Client: The target is a bacterial glutaredoxin, or possibly one domain of it, and the binder is a nanobody.

Target sequence: MNKAIVYTSATCPYCVKAKRLLQMLNIEFEEINCDENFDEMCANLSQKYNQPCISTVPQIIINDNYVGGYDDLEHLYKTNELDRILN

Starting nanobody: QVQLVESGGALVQPGGSLRLSCAASGFDFRYSPFRWYRQAPGKEREWVAGIGLTNSNTKYEDSVKGRFTISRDDARNTVYLQMNSLKPEDTAVYYCAKVEFDPDEPDIEYWGQGTQVTVSS

Co-folded model of the target and the binder:
């Protein structure tokens, strides 16, 4: 079973696109709204996934693999690399 | 040209099983998600099951959970719907659909012509 986490904000068009792509692919995901703790979210994700400066939404994790934002998810999908992190 | 051909529909008794096949061509099968729909006489077409890029990325409509299994065989470019414990309510034409993501528009679906499943004594 594949699982994803999507970090979002309330008014975020790219967050909507990320969720739509995950839904089309039947990848289960938990959505975490970060409107009131954005800086804490960025710091925690940067440390956990060894990223230099996470500062945007969406942030997408699939099966504990850091994907990045919507453009990163779309890139993996369009280049047929997404299956490498799916079970 | 996207082409989907469903097969395997038949007349079966309640409690029986069928395996539907959806043979796909004209696109890169390995990187396309698929769905099964069904349409009973006098009813609207309804979603039954979906599959993403792997056999681990499946979802089912509540009334078929535990009875139906969607799967894919990338070597044969074929999607399957294994239907067990069939009920008269499962009587319908079953359609396979290929889904194409559009970031700015609703997803695009391509359907086959369907295969008839009839469950009756």
């Amino acid at each position: 079973m594949n699982k994803a986490i999507v970090y979002t904000s309330a008014t975020c068009p790219y967050c909507v696109k990320a969720k739509r792509l995950l839904q089309m692919l039947n990848i289960e995901f938990e959505e975490i709204n970060c409107d009131e703790n954005f800086d804490e979210m960025c710091a925690n994700l940067s440390q956990k996934y060894n990223q230099p400066c996470i500062s945007t939404v969406p942030q997408i994790i699939i099966n504990d693999n850091y994907v990045g934002g919507y453009d990163d998810l779309e890139h993996l999908y369009k280049t047929n690399e997404l299956d490498r992190i799916l079970n | 040209q996207v082409q989907l051909v469903e097969s395997g529909g038949a007349l079966v008794q309640p409690g029986g099983s069928l395996r539907l096949s959806c043979a796909a061509s004209g696109f890169d099968f390995r990187y396309s998600p698929f769905r099964w729909y069904r349409q009973a006489p006098g009813k609207e077409r309804e979603w039954v099951a979906g599959i993403g890029l792997t056999n681990s990325n499946t979802k089912y409509e509540d009334s078929v959970k535990g009875r139906f299994t969607i799967s894919r065989d990338d070597a044969r470019n074929t999607v399957y719907l294994q239907m067990n414990s069939l009920k008269p309510e499962d009587t319908a034409v079953y359609y396979c659909a290929k889904v194409e993501f559009d970031p700015d528009e609703p997803d695009i679906e391509y359907w086959g012509q369907g295969t008839q499943v009839t469950v009756s004594s």

Where do they meet?

Consultant: On helices and neighbouring loops of the target. Numbering each chain sequentially, rather than by an antibody scheme, the binder's CDR3 loop faces target K17, R20, L21 and M24. CDR2 lies along target L25, N26, L86 and N87, and CDR1 reaches target M24 and N80. All structures and outcomes here come from computation, not measurement. Each trial is compared with the baseline, the best design so far.

Client: Binder P103 forms a backbone hydrogen bond with target R20. Does the P103Q variant bind less well than the starting design?

Consultant: Yes, it is predicted to bind less well, so the swap is dropped. No reliable pose emerges. Proline restricts the backbone, and it may hold CDR3 in a shape that suits R20.

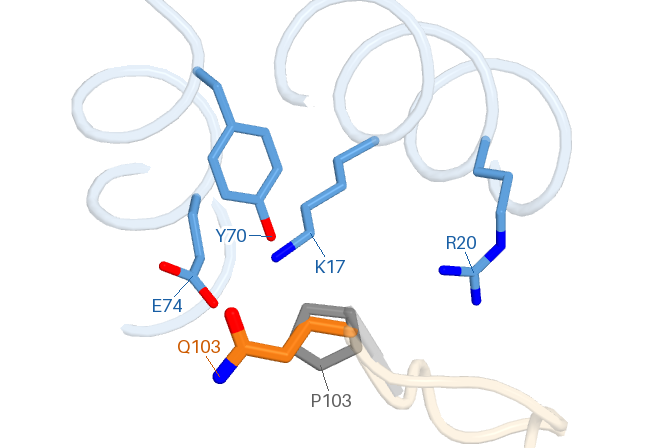
P103Q near target K17, R20, Y70 and E74, with the old side chain gray, the new one orange and target residues blue. Each close-up shows one of several predicted models, with close polar atoms joined by dashes; the text counts only contacts that most of the models share.

Client: In CDR2, N57 rests against target N26. Is N57S an improvement?

Consultant: No, it is predicted to be on par, and the baseline stays. Serine still touches N26, bonds to it through its own backbone, and hydrogen bonds to target N2. Such polar bonds may gain little because they replace bonds to water.

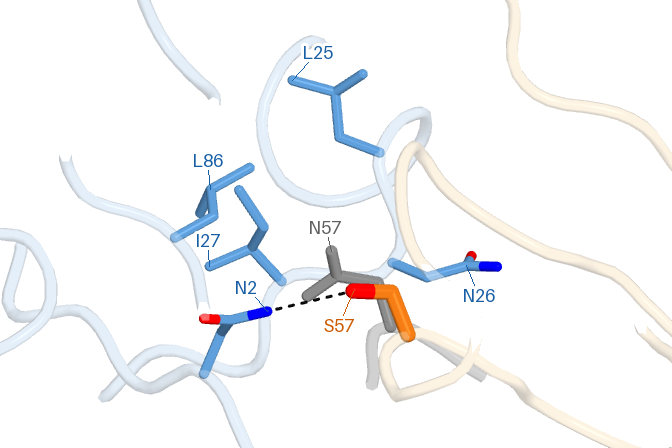
N57S beside target N2, N26 and I27.

Client: G52 in CDR2 only grazes target L25 and N26. What consequence does G52M have?

Consultant: Predicted binding becomes much weaker, so glycine stays. The variant cannot be placed with confidence. Probably there is no room for a long side chain where the loop passes the target.

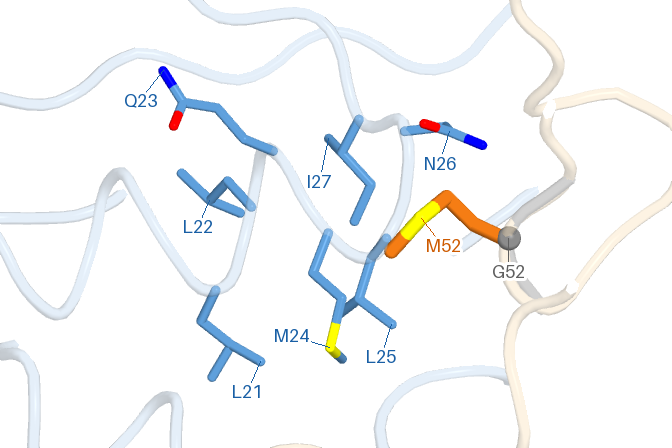
G52M laid onto the earlier design's pose, with target residues L21 through I27.

Client: P33 in CDR1 sits against target M24. How would you characterise P33V?

Consultant: Binding is predicted to be impaired on this baseline, and the swap is set aside. There is no dependable pose, so contacts cannot explain the loss.

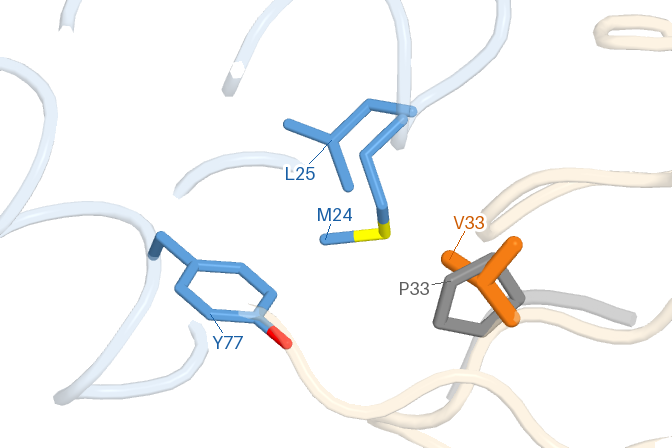
P33V with target M24, L25 and Y77.

Client: Back to binder N57, next to target N26. Would you expect N57L to loosen the hold?

Consultant: No, it is predicted to tighten it, and N57L joins the baseline. Leucine lies against target N2, N26 and I27, with a backbone hydrogen bond to N26. Binder S56 gains a hydrogen bond to target N2, while binder L53 loses contact with target L86. Since serine makes the same backbone bond without benefit, leucine's broader nonpolar contact is the likelier cause.

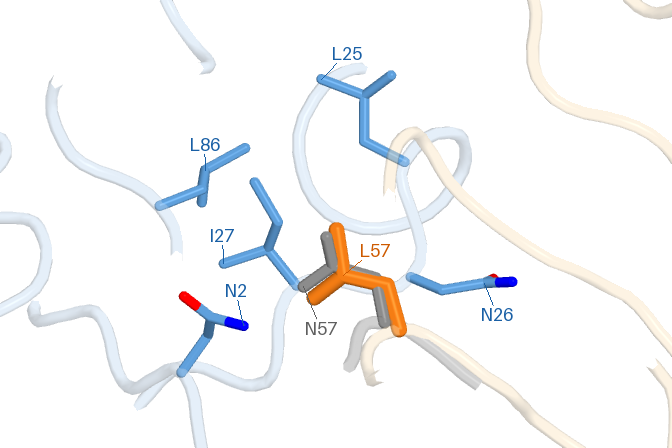
N57L among target N2, L25, N26, I27 and L86.

Client: V99 in CDR3 touches target M24. Does V99Y bind less well than the new baseline?

Consultant: Yes, less well in the prediction, so valine stays. Tyrosine still meets M24, and binder P103 gains contact with target Y70. Those contacts don't account for the loss, though the ring may be awkward to accommodate.

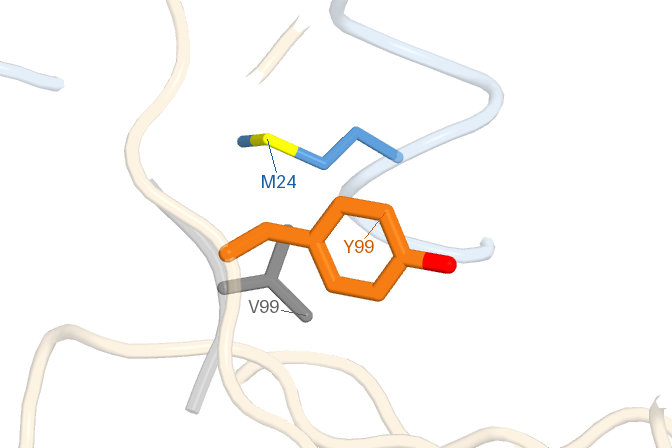
V99Y next to target M24.

Client: F101 in CDR3 nestles against target R20, L21 and M24. Is F101A an improvement?

Consultant: No, it's computed to be on par, and F101 is retained. Alanine touches target M24 and Y77. Binder Y31 gains a backbone bond to Y77, and binder P33 and P103 reach target L25 and K17 respectively. Meanwhile binder V99 leaves M24, and binder D102 and E105 lose their backbone bonds to R20. The interface seems to resettle, offsetting the missing ring.

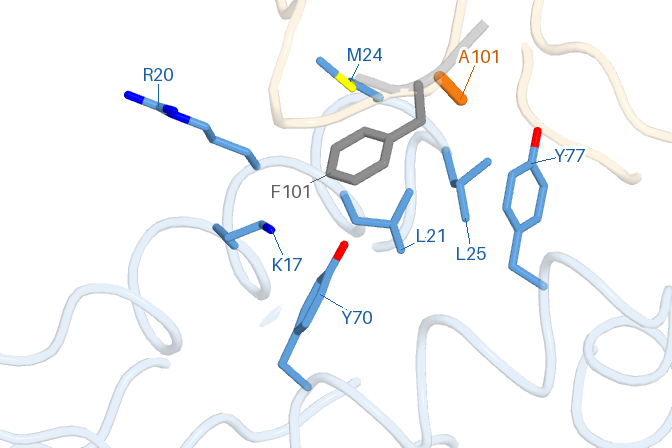
F101A with target R20, L21, M24 and Y77.

Client: The backbone of G50 in CDR2 hydrogen bonds to target N26. What does G50I do to binding?

Consultant: Modelled binding becomes weaker, so the swap is dropped. Isoleucine touches N26 but loses that bond, while binder T58 gains a backbone bond to N26. The added bulk may displace N26 from its preferred position.

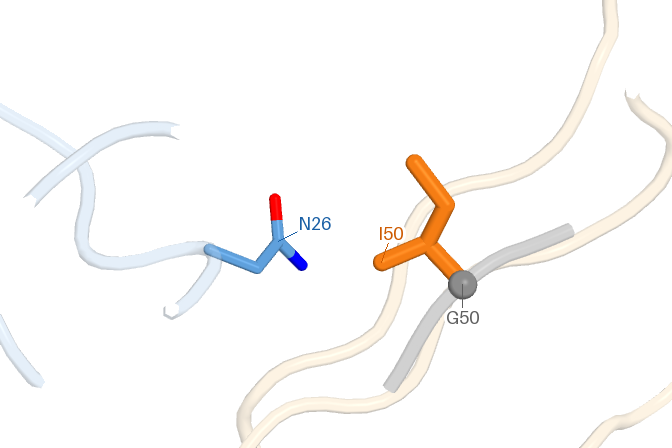
G50I beside target N26.

Client: Binder L57 contacts target N2, N26 and I27, with a backbone bond to N26. Characterise the outcome of L57V.

Consultant: Severely impaired binding is predicted, and leucine stays. No trustworthy pose results. Valine is also nonpolar, but it is shorter and branches closer to the backbone, which suggests that reach and shape matter here.

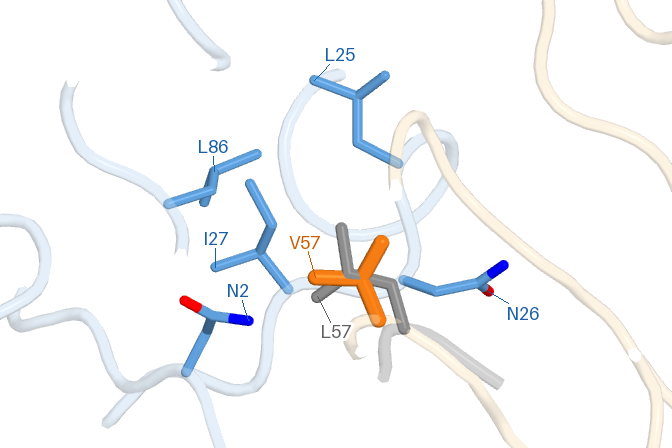
L57V near target N2, N26 and I27.

Client: E100 in CDR3 just brushes target M24. Would you expect E100W to loosen the hold?

Consultant: Yes, it is expected to loosen, so glutamate remains. Tryptophan finds no lasting contact with the target, although binder Y31 gains a backbone bond to target Y77. The cost may lie in the loop's shape or the lost negative charge, but the contacts don't settle it.

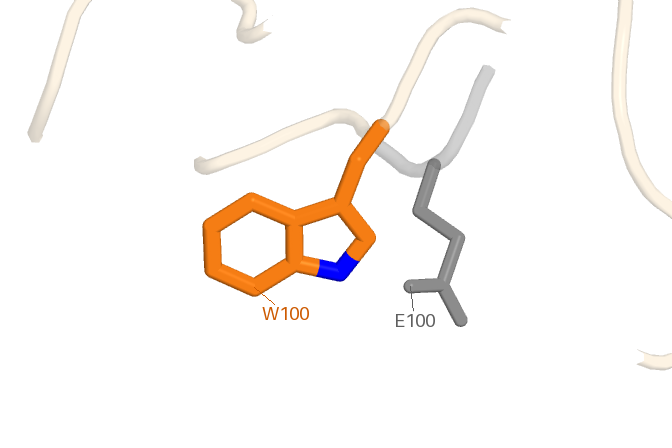
E100W, with no target residue close enough to be drawn.

Client: Binder D102 bonds to target R20 through its backbone. Does D102K bind less well than the baseline?

Consultant: Yes, by the prediction, and it is not kept. The backbone bond survives and binder Y31 gains one to target Y77, but binder L57 no longer rests against target N26, nor binder D107 against target M24. A positive charge plausibly suits this loop poorly, since it faces target K17 and R20.

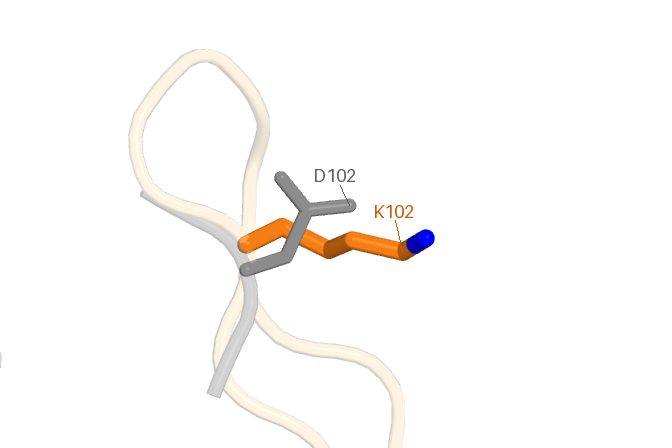
D102K, with no target residue near enough to show.

Client: S56 in CDR2 hydrogen bonds to target N2 and the backbone of target N87. Is S56T an improvement?

Consultant: No, the prediction puts it on par, so serine stays. Threonine makes both bonds. The shared hydroxyl probably does the work, with the extra methyl adding little.

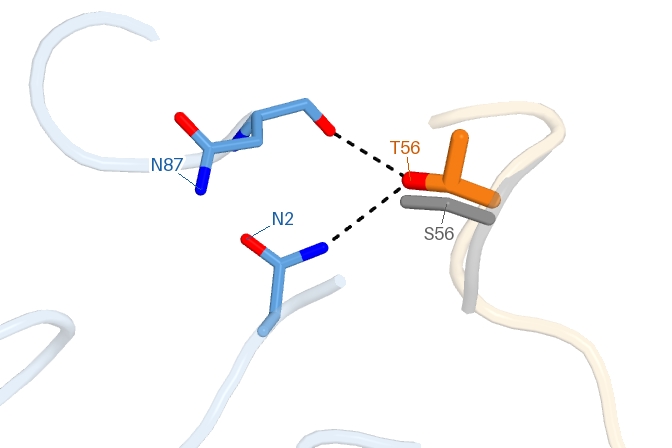
S56T with target N2 and N87.

Client: Binder D104 forms a salt bridge with target K17. What consequence does D104Q have?

Consultant: Essentially none for predicted binding, and the baseline stands. Glutamine only skims K17. Binder E105 trades its backbone bond to target R20 for a salt bridge and close contact with it, and binder D107 loses contact with target M24. The new bridge may compensate for the old one.

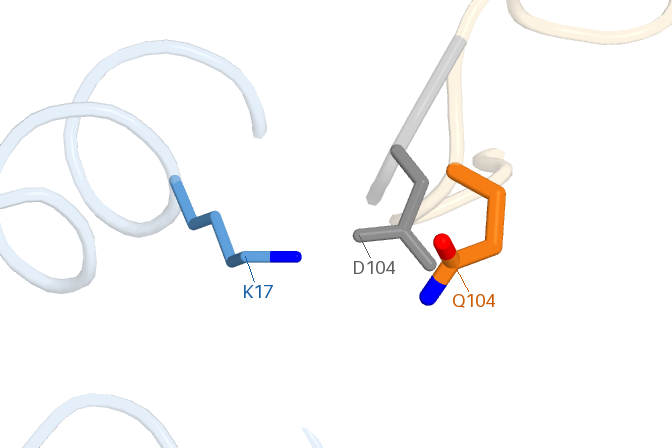
D104Q beside target K17.

Client: Return to binder F101, against target R20, L21 and M24. How would you characterise F101E?

Consultant: Greatly impaired binding is predicted, so phenylalanine stays. The variant has no convincing pose. Because alanine is tolerated, the likely problem is burying a charge beside nonpolar L21 and M24, even with R20 nearby.

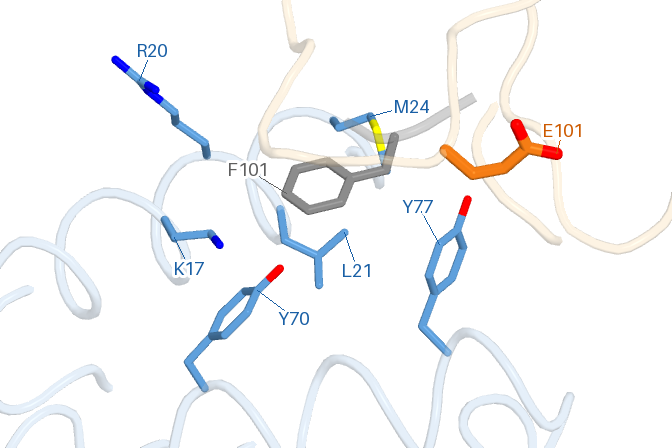
F101E among target R20, L21, M24, Y70 and Y77.

Client: R30 in CDR1 has no consistent contact with the target. Would you expect R30K to loosen the hold?

Consultant: No, the computed hold tightens, and R30K is carried forward alongside N57L. Lysine makes marginal contact with target D83. The opposite charges may attract, but so faint a contact hardly explains the gain.

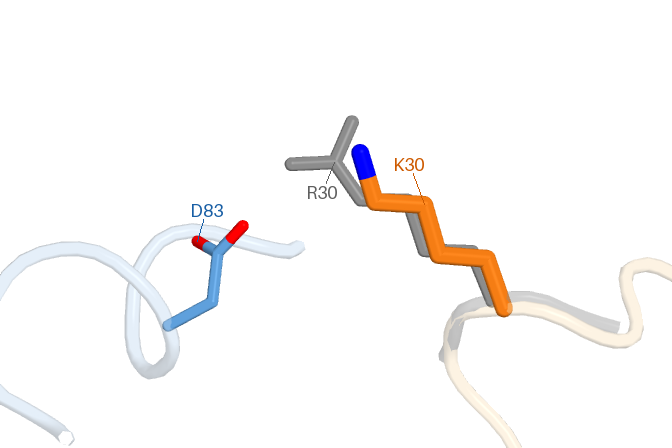
R30K near target D83.

Client: Binder P33 lies against target M24. With R30K/N57L in place, does P33V bind less well than the baseline?

Consultant: No, it is predicted to bind better, and it is kept. Valine touches both M24 and L25 on the target. Binder L53 and L57 gain contact with target L86, and binder F101 with target Y77, suggesting a snugger nonpolar fit. The same swap hurts the starting design, so its value apparently depends on N57L, R30K or both.

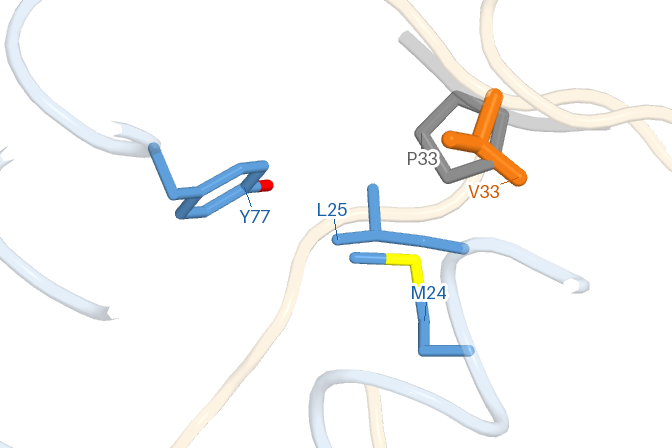
P33V beside target M24, L25 and Y77.

Client: Binder L57 now touches target N2, N26, I27 and L86, keeping its backbone bond to N26. Is L57S an improvement?

Consultant: No, it's a large predicted step backward, so leucine remains. Serine keeps the backbone bond and hydrogen bonds to N2, but gives up leucine's close fit against those residues. Polar bonds apparently cannot replace it.

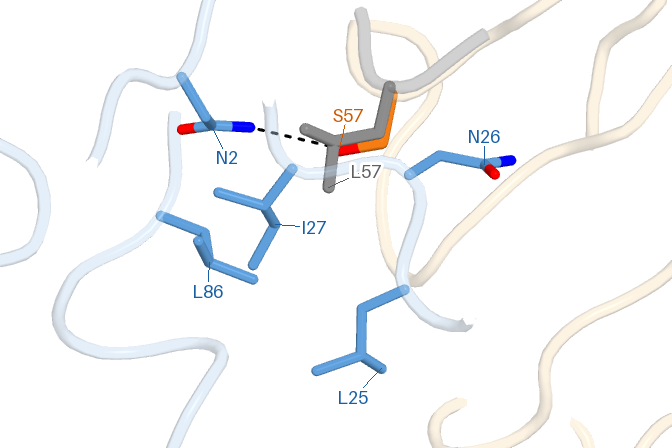
L57S with target N2, N26, I27 and L86.

Client: Which design is best overall?

Consultant: R30K/P33V/N57L. It is predicted to bind far better than the start, with moderate confidence in the modelled interface.

Final sequence: QVQLVESGGALVQPGGSLRLSCAASGFDFKYSVFRWYRQAPGKEREWVAGIGLTNSLTKYEDSVKGRFTISRDDARNTVYLQMNSLKPEDTAVYYCAKVEFDPDEPDIEYWGQGTQVTVSS

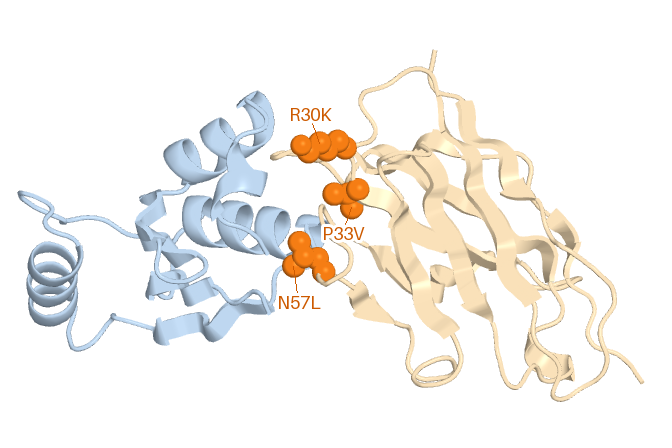
The whole final complex, with the target pale blue, the binder pale orange and the side chains changed by R30K/P33V/N57L as orange spheres.

Client: What does this target want from a binder?

Consultant: The predictions favor nonpolar contact around target M24, L25, I27 and L86. On the binder, that means leucine at 57, where valine and serine fall far short, and valine at 33 once K30 and L57 are present. Position 99 prefers valine to tyrosine, and 101 accepts phenylalanine or alanine but not glutamate. Lysine is favored over arginine at 30, for unclear reasons.

Along the target's loops, they favor glycine at binder 50 and 52, while either serine or threonine at 56 can bond to target N2 and N87. Facing target K17 and R20, they favor an acidic CDR3 that keeps E100, D102 and P103, although D104 can become glutamine. Binder D107 also forms a salt bridge with R20, but no swap tests it. The things to avoid are bulk at the binder's close-fitting glycines, large rings at 99 and 100, lysine at 102 and a charge against the target's nonpolar patch.